Stepwise changes to a minibinder against an ABM domain-containing protein

Target, an ABM domain-containing protein from Pseudomonadota: MKMELFDARSVTDDKAIYLVNVVQVNEGAQDLAIEILEEAVSYVARTYSAFQWSRLIKSTDGKTVINQAQWSDQKQFESLFQDEEFLSRYRRLEEADTWEYHLYGVAEYITPETALQKVG

Starting minibinder, 74 residues: SKEEAYKALRKEMIRLLTEGLRVLKKDGPEAAREHLEKLRAVKEAIVALYPDGEPPSGISFFFASYEKFEAAVQ

A model of the two together, with the target as the first chain:
Amino acid sequence: MKMELFDARSVTDDKAIYLVNVVQVNEGAQDLAIEILEEAVSYVARTYSAFQWSRLIKSTDGKTVINQAQWSDQKQFESLFQDEEFLSRYRRLEEADTWEYHLYGVAEYITPETALQKVG
Amino acid sequence: SKEEAYKALRKEMIRLLTEGLRVLKKDGPEAAREHLEKLRAVKEAIVALYPDGEPPSGISFFFASYEKFEAAVQ
């Protein structure tokens, strides 16, 4: 995945919240985890106006998948945990071995243009 | 192991939140009190697994959901 994809989408959105959900999967279960995540994320995309995008990423060694997403409002993201429709879909992911997720704000945005500006 | 106990308790907490929120919506707060009592016990058990530190950070959203559920039921 090229780093430039997410740079092009978020330069001016300094209040955006980014989710990174890393799922360690049982051997051979990477595609199943993607299927479960696709269903849950599709429900979220249809339901929450603050959801902006997600990409589901498979590690090349077959051991993890990542859901990386952008939200425009942290309170709407947090409301997922009060949504029994989301929670019931999320429970299917609990059959994966281990997962972690964090929310992130943008600390710095660096492009060839911003790096050239620092030089002069 | 502690990790296995945590995963089992987390799974139970998510199940109870899912069912408790449905009961609260359909049948009201008095009907959801049994879920609240069970959720409180599960949260306390998770916290007890980590006497010298914090539970894994991912649980914090479920703890926050529990607090909102508790407020709505009581």

The site combined a helical stretch of the target, Phe77 to Glu95, with a strand from Thr98 to Leu103, and mixed aromatic side chains with mostly acidic charged ones. Binder helix 1 lay against the helical stretch, while helix 3 reached the aromatic patch around target Phe81 and Tyr101. All complexes here were modelled, and every outcome was a prediction drawn from them rather than a measurement.

Step 1 was I14N+T18S+S65Q. Binder Ile14 had rested against target Tyr90, Arg91 and Glu94, Thr18 against target Leu87 and Ser88, and Ser65 had hydrogen-bonded to target Gln82 and the Phe81 backbone. The model said these changes greatly weakened the interface. No reliable pose emerged. Lost nonpolar surface on helix 1 was a plausible cause, though no change was isolated.

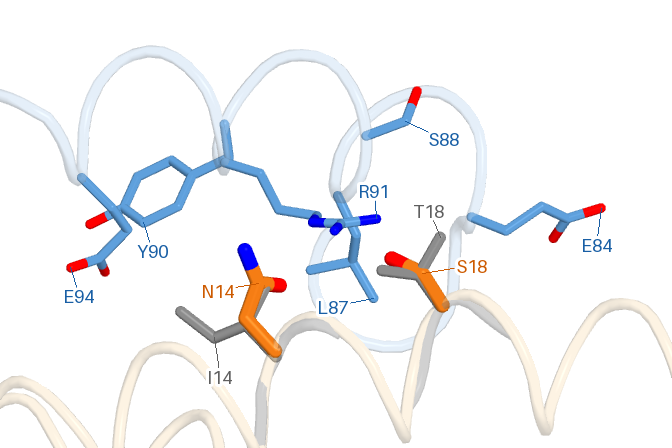
I14N and T18S overlaid on the earlier pose near target Leu87, Tyr90 and Arg91, with old side chains gray, new ones orange and target residues blue. In every panel, a dashed line is a polar contact in that particular model; the text follows the consensus of the predictions, so the two can differ.

Step 2 was L21K+R22V+G58L. Binder Leu21 and Arg22 had touched target Gln82 and Glu84 respectively, and the Gly58 backbone had hydrogen-bonded to target Tyr101. In this binder, the set sharply reduced predicted binding. Placement became uncertain. Leucine may have crowded the strand, and valine removed a positive charge beside an acidic residue.

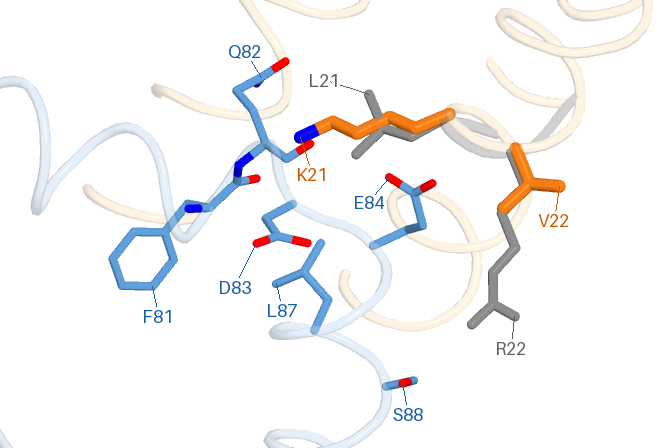
L21K and R22V overlaid on the earlier pose near target Gln82 and Glu84.

Step 3 was R10Q+T18S+F62S. Besides trimming Thr18, it replaced binder Arg10, salt-bridged to target Glu94, and Phe62, seated against target Phe81 and Tyr90. Once these were introduced, the modelled interaction weakened greatly. The binder found no convincing position, perhaps because a charge pair and an aromatic anchor went together.

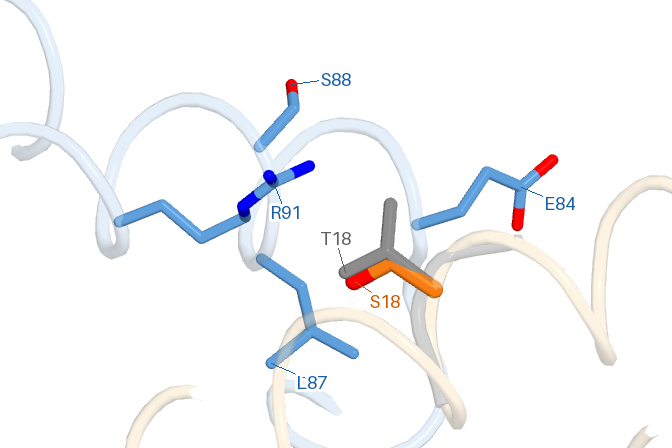
T18S overlaid on the earlier pose near target Leu87 and Ser88.

Step 4 was R10F+K11L+R15M. Binder Arg10 had paired with target Glu94, Lys11 had grazed target Glu95, and Arg15 had leaned on target Arg91. The changes rendered the binder far less potent in predicted binding. New contacts could not be trusted, but stripping positive charge opposite two glutamates probably hurt.

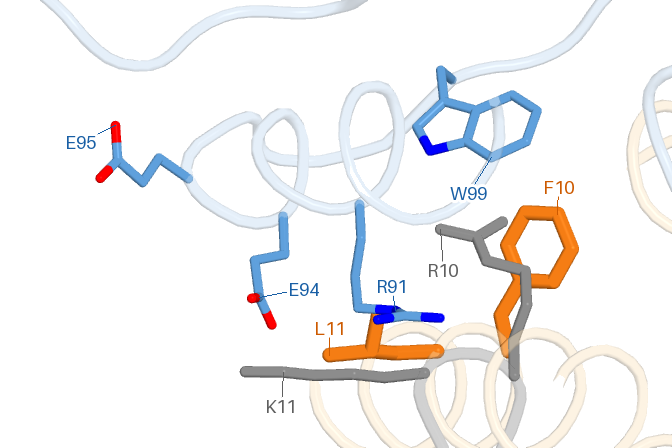
R10F and K11L near target Glu94, Glu95 and Trp99.

Step 5 was V42T, in helix 2, where binder Val42 had made no lasting contact with the target. The model said V42T weakened the interface. The pose was uncertain, and contacts did not explain the loss. An added hydroxyl might have disturbed the binder's own packing.

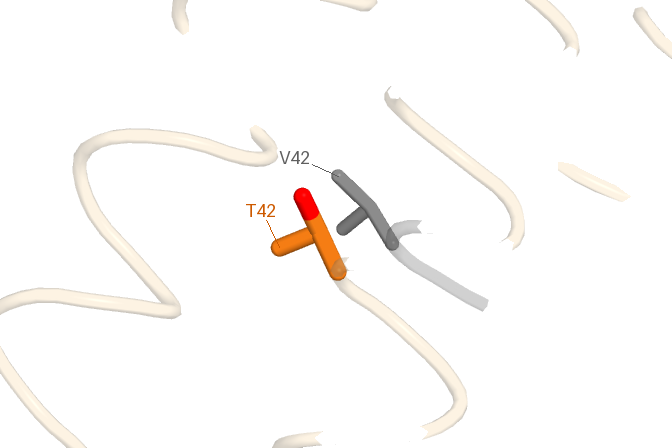
V42T, with no target residue close enough to be drawn.

Step 6 was K2L+I14S+T18S. Binder Lys2 had no steady partner, whereas Ile14 and Thr18 had lain along the target helix between Leu87 and Glu94. In this binder, the combination greatly reduced expected binding. No dependable arrangement appeared. Two serines probably offered too little surface to cover that helix.

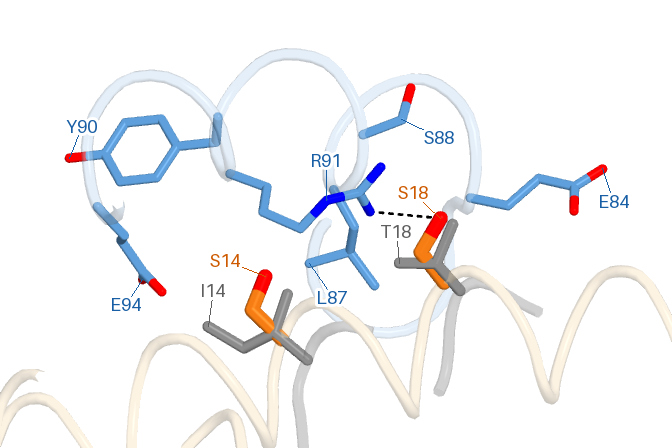
I14S and T18S near target Leu87, Tyr90 and Arg91.

Step 7 was R15V, at the binder arginine that had touched target Arg91. Once it was introduced, the computed interaction weakened. The docking was unresolved. Despite the like charges, arginine's long chain may have supplied packing that valine could not, and valine also suits helices less well.

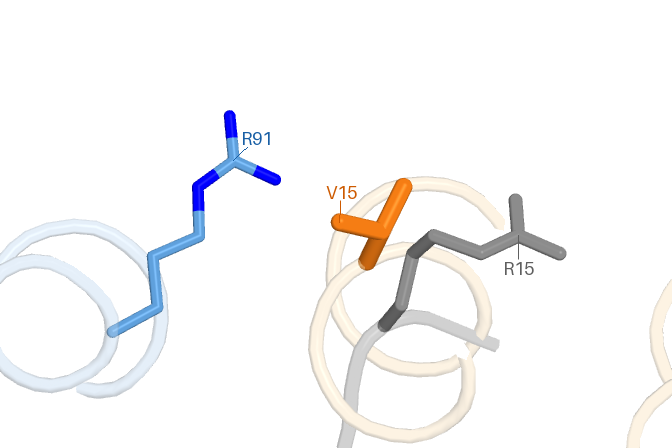
R15V beside target Arg91.

Step 8 was F62Q, replacing the binder ring that had met target Phe81 and Tyr90. It rendered the binder much less potent at binding in the prediction. No trustworthy pose remained. This single change suggested that the aromatic patch needed a large nonpolar partner here, a role an amide fills poorly.

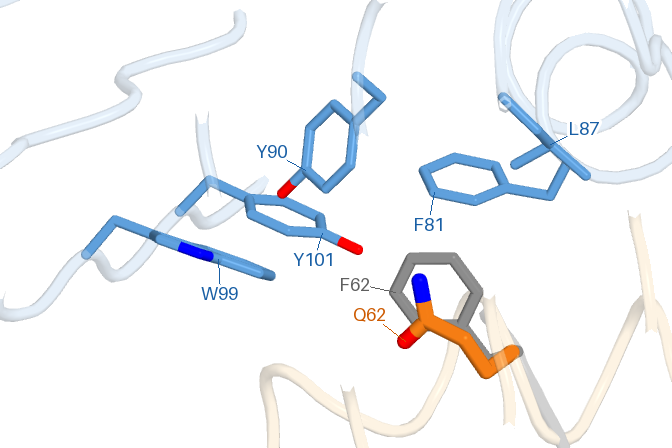
F62Q overlaid on the earlier pose near target Phe81, Tyr90 and Trp99.

Step 9 was R10K+I14V+L17Y. Binder Arg10 and Ile14 had both contacted target Glu94, and Leu17 had brushed target Leu87. The model said the trio weakened the interface severely. It could not place the binder with confidence. Shorter side chains at 10 and 14 may have lost reach, or the tyrosine may have been too bulky.

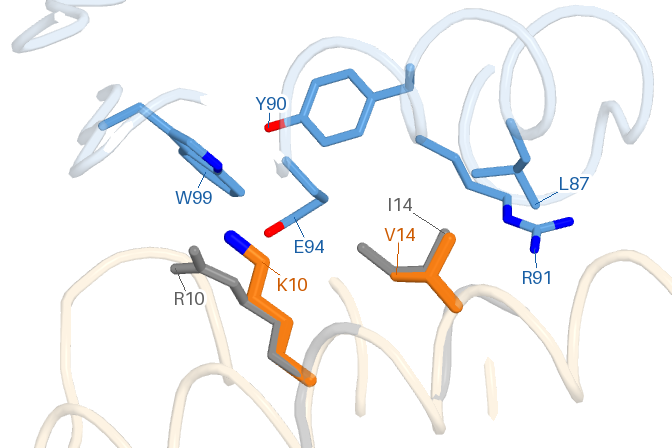
R10K and I14V overlaid on the earlier pose near target Tyr90, Glu94 and Trp99.

Step 10 was T18S+V42I+G58S. Binder Thr18 had touched target Leu87 and Ser88, Gly58 had bonded to target Tyr101, and Val42 had lacked a regular partner. In this binder, the changes cut predicted binding heavily. The pose was again doubtful. Every set containing T18S had fared badly, hinting that threonine's methyl mattered, but T18S was never tested alone.

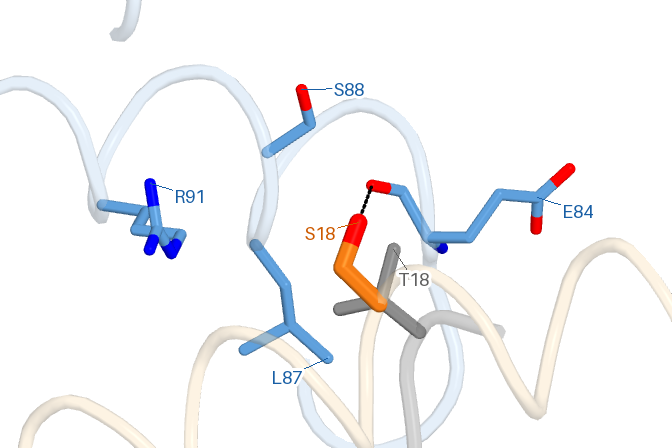
T18S near target Glu84, Leu87 and Ser88.

Step 11 was T18F, at the same contact with target Leu87 and Ser88. Once it was introduced, the predicted interaction weakened sharply. No credible complex formed, probably because the ring needed more room than the facing helices allowed.

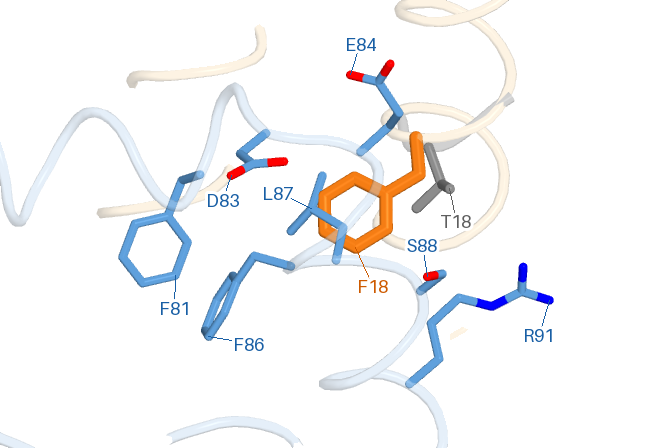
T18F overlaid on the earlier pose near target Glu84, Leu87 and Ser88.

Step 12 was F61H. Binder Phe61 had sat among target Phe77, Glu78, Phe81, Tyr101 and Leu103. The change rendered the binder far more potent in predicted binding, and this variant replaced the starting design as the incumbent. His61 kept contact with target Phe77, Glu78 and Phe81 and hydrogen-bonded to Tyr101, although binder Ile14 lost its packing against target Arg91 and Glu94. Histidine likely suited the patch by combining a flat ring with a polar nitrogen.

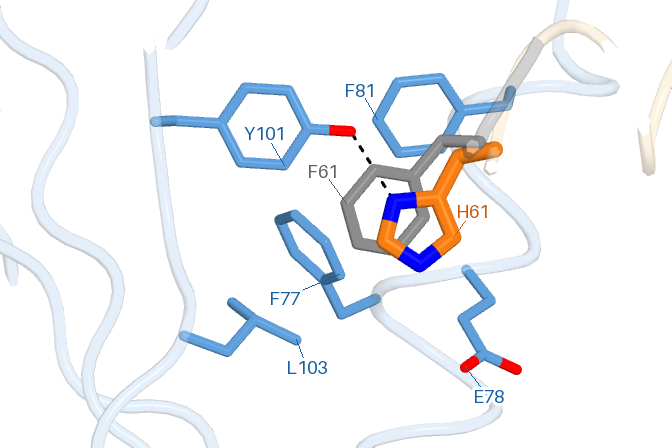
F61H among target Phe77, Glu78, Phe81, Tyr101 and Leu103.

Step 13 was S65G. In the incumbent, binder Ser65 had touched target Phe81 and hydrogen-bonded to its backbone. The model said S65G weakened the interface. Gly65 only skimmed target Phe81 and Gln82. Binder Ile14 regained target Arg91 and Glu94 but left Trp99, and binder Lys25 lost its salt bridge to target Glu84. The lost polar contacts apparently went uncompensated in this background.

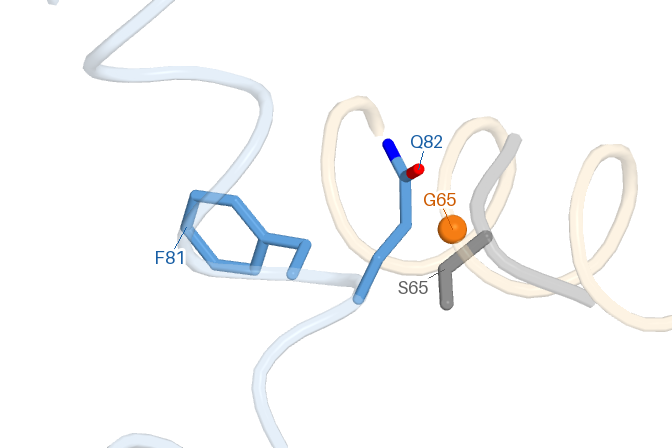
S65G beside target Phe81 and Gln82.

Step 14 was R10Y+T18W+S57H. Binder Arg10 had engaged target Glu94 and Trp99, Thr18 had met target Leu87, Ser88 and Arg91, and Ser57 had just reached target Glu100 and His102. In this binder, the set greatly reduced computed binding. The pose changed: Tyr10 hydrogen-bonded to target Glu35, His57 met target Glu38 and Glu39, and Trp18 lay among target residues including Leu32, Ile36 and Leu93. As with T18F, a large ring may not have fitted the original arrangement.

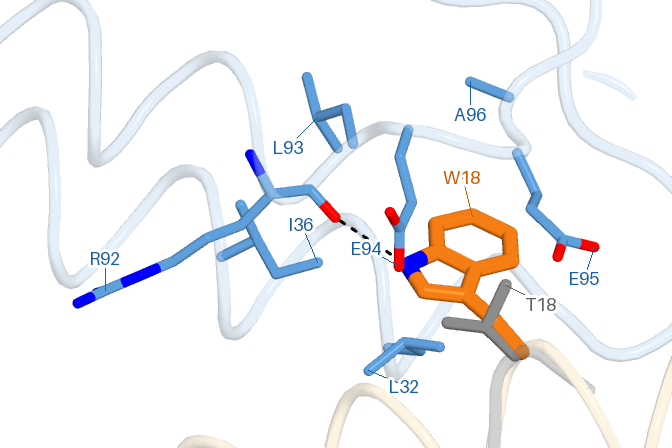
T18W near target Leu32, Ile36 and Leu93, with the old binder overlaid on the new pose.

Step 15 was G58S. In the incumbent, binder Gly58 had made only glancing contact with target Tyr101. Once serine was introduced, the predicted interaction persisted essentially unaltered, and the incumbent stayed. Ser58 hydrogen-bonded to target Glu100 and rested against Tyr101, while binder Ile14 regained target Arg91. The new bond may have only repaid the cost of displacing water.

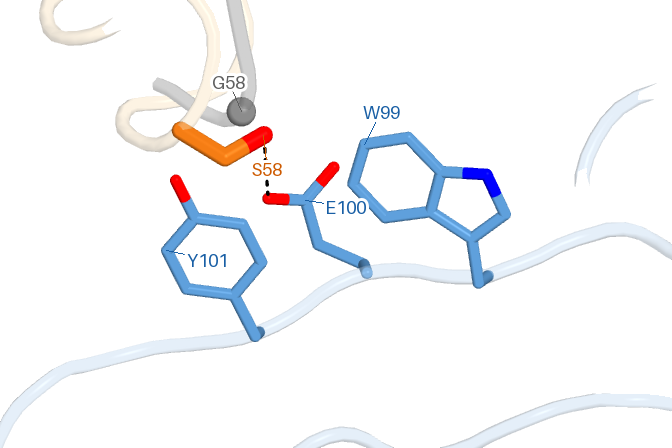
G58S near target Trp99, Glu100 and Tyr101.

Step 16 was K7R+G58S+S65G. Binder Lys7 had lain against target Thr98, Gly58 had grazed target Tyr101, and Ser65 had bonded to target Phe81. Together the changes rendered the binder more potent in predicted binding, and all three joined F61H in the incumbent. Ser58 again bonded to target Glu100, while Arg7 and Gly65 scarcely reached the target. Binder Lys11 gained a salt bridge to target Glu95 and a backbone hydrogen bond to Glu94. Binder Ile14 traded target Trp99 for Arg91, and His61 lost target Glu78. Since G58S alone had been neutral and S65G harmful, the gain may have come from K7R or from a joint resettling of the helices.

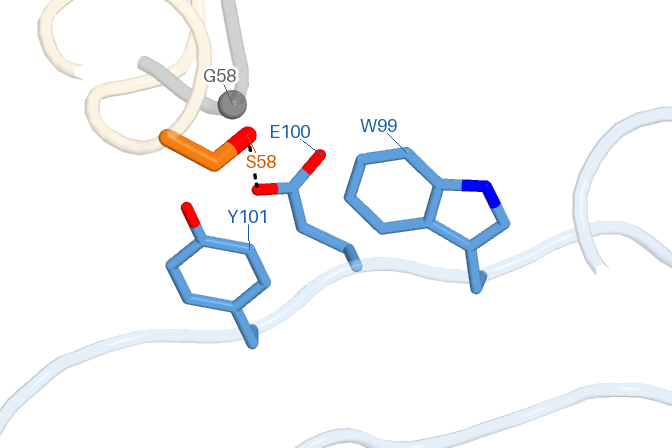
G58S beside target Trp99, Glu100 and Tyr101.

Step 17 was I14Y+L17V+F62M. Binder Ile14 had contacted target Arg91 and Glu94, Leu17 had met target Leu87, and Phe62 had nestled among target Phe81, Leu87, Tyr90 and Trp99. The model said the changes greatly weakened the interface, so they were dropped. The binder's position became uncertain. Losing the ring at 62 was a plausible cause, as with F62Q, though the other changes could have contributed.

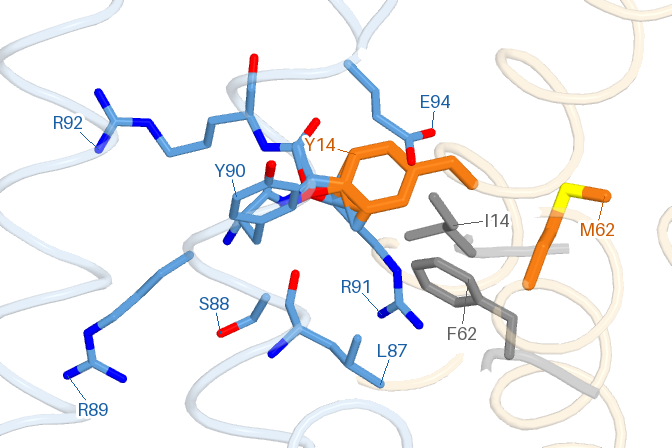
I14Y and F62M near target Leu87, Tyr90, Arg91 and Glu94.

The best design carried K7R+G58S+F61H+S65G and had a confidently modelled interface, with predicted binding far better than at the start.

Its sequence: SKEEAYRALRKEMIRLLTEGLRVLKKDGPEAAREHLEKLRAVKEAIVALYPDGEPPSSISHFFAGYEKFEAAVQ

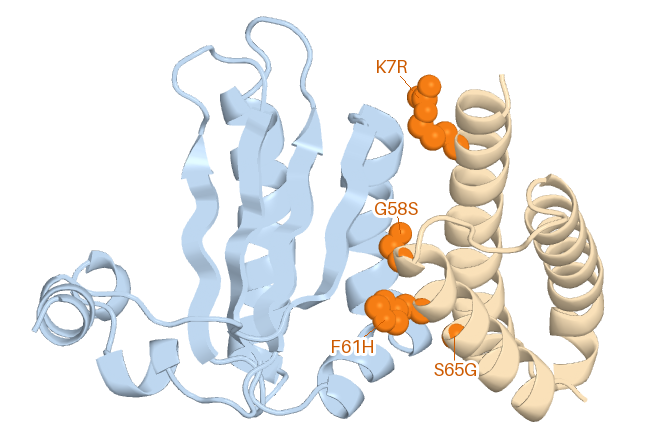
The whole final complex, with the target pale blue, the binder pale orange and side chains that differ from the start as orange spheres.

The predictions favored two rings on binder helix 3. Phe62 covered target Phe81, Leu87, Tyr90 and Trp99, while His61, the only change that helped on its own, combined aromatic packing with a hydrogen bond to target Tyr101. Ser58 and Gly65 were favored only together with Arg7.

On helix 1, the favored design kept aliphatic Ile14, Leu17 and Leu21 and a compact Thr18 along the target's helical stretch. Complementary charges surrounded them: binder Arg10 paired with target Glu94 and Glu100, Lys11 with target Glu95, Arg22 with target Glu84, and Glu19 with target Arg91. Single changes argued against glutamine at binder position 62, a bulky ring at 18, valine at 15 and threonine at 42. Combined changes suggested, less firmly, that shrinking Ile14 or removing the positive charges facing the target's glutamates should also be avoided.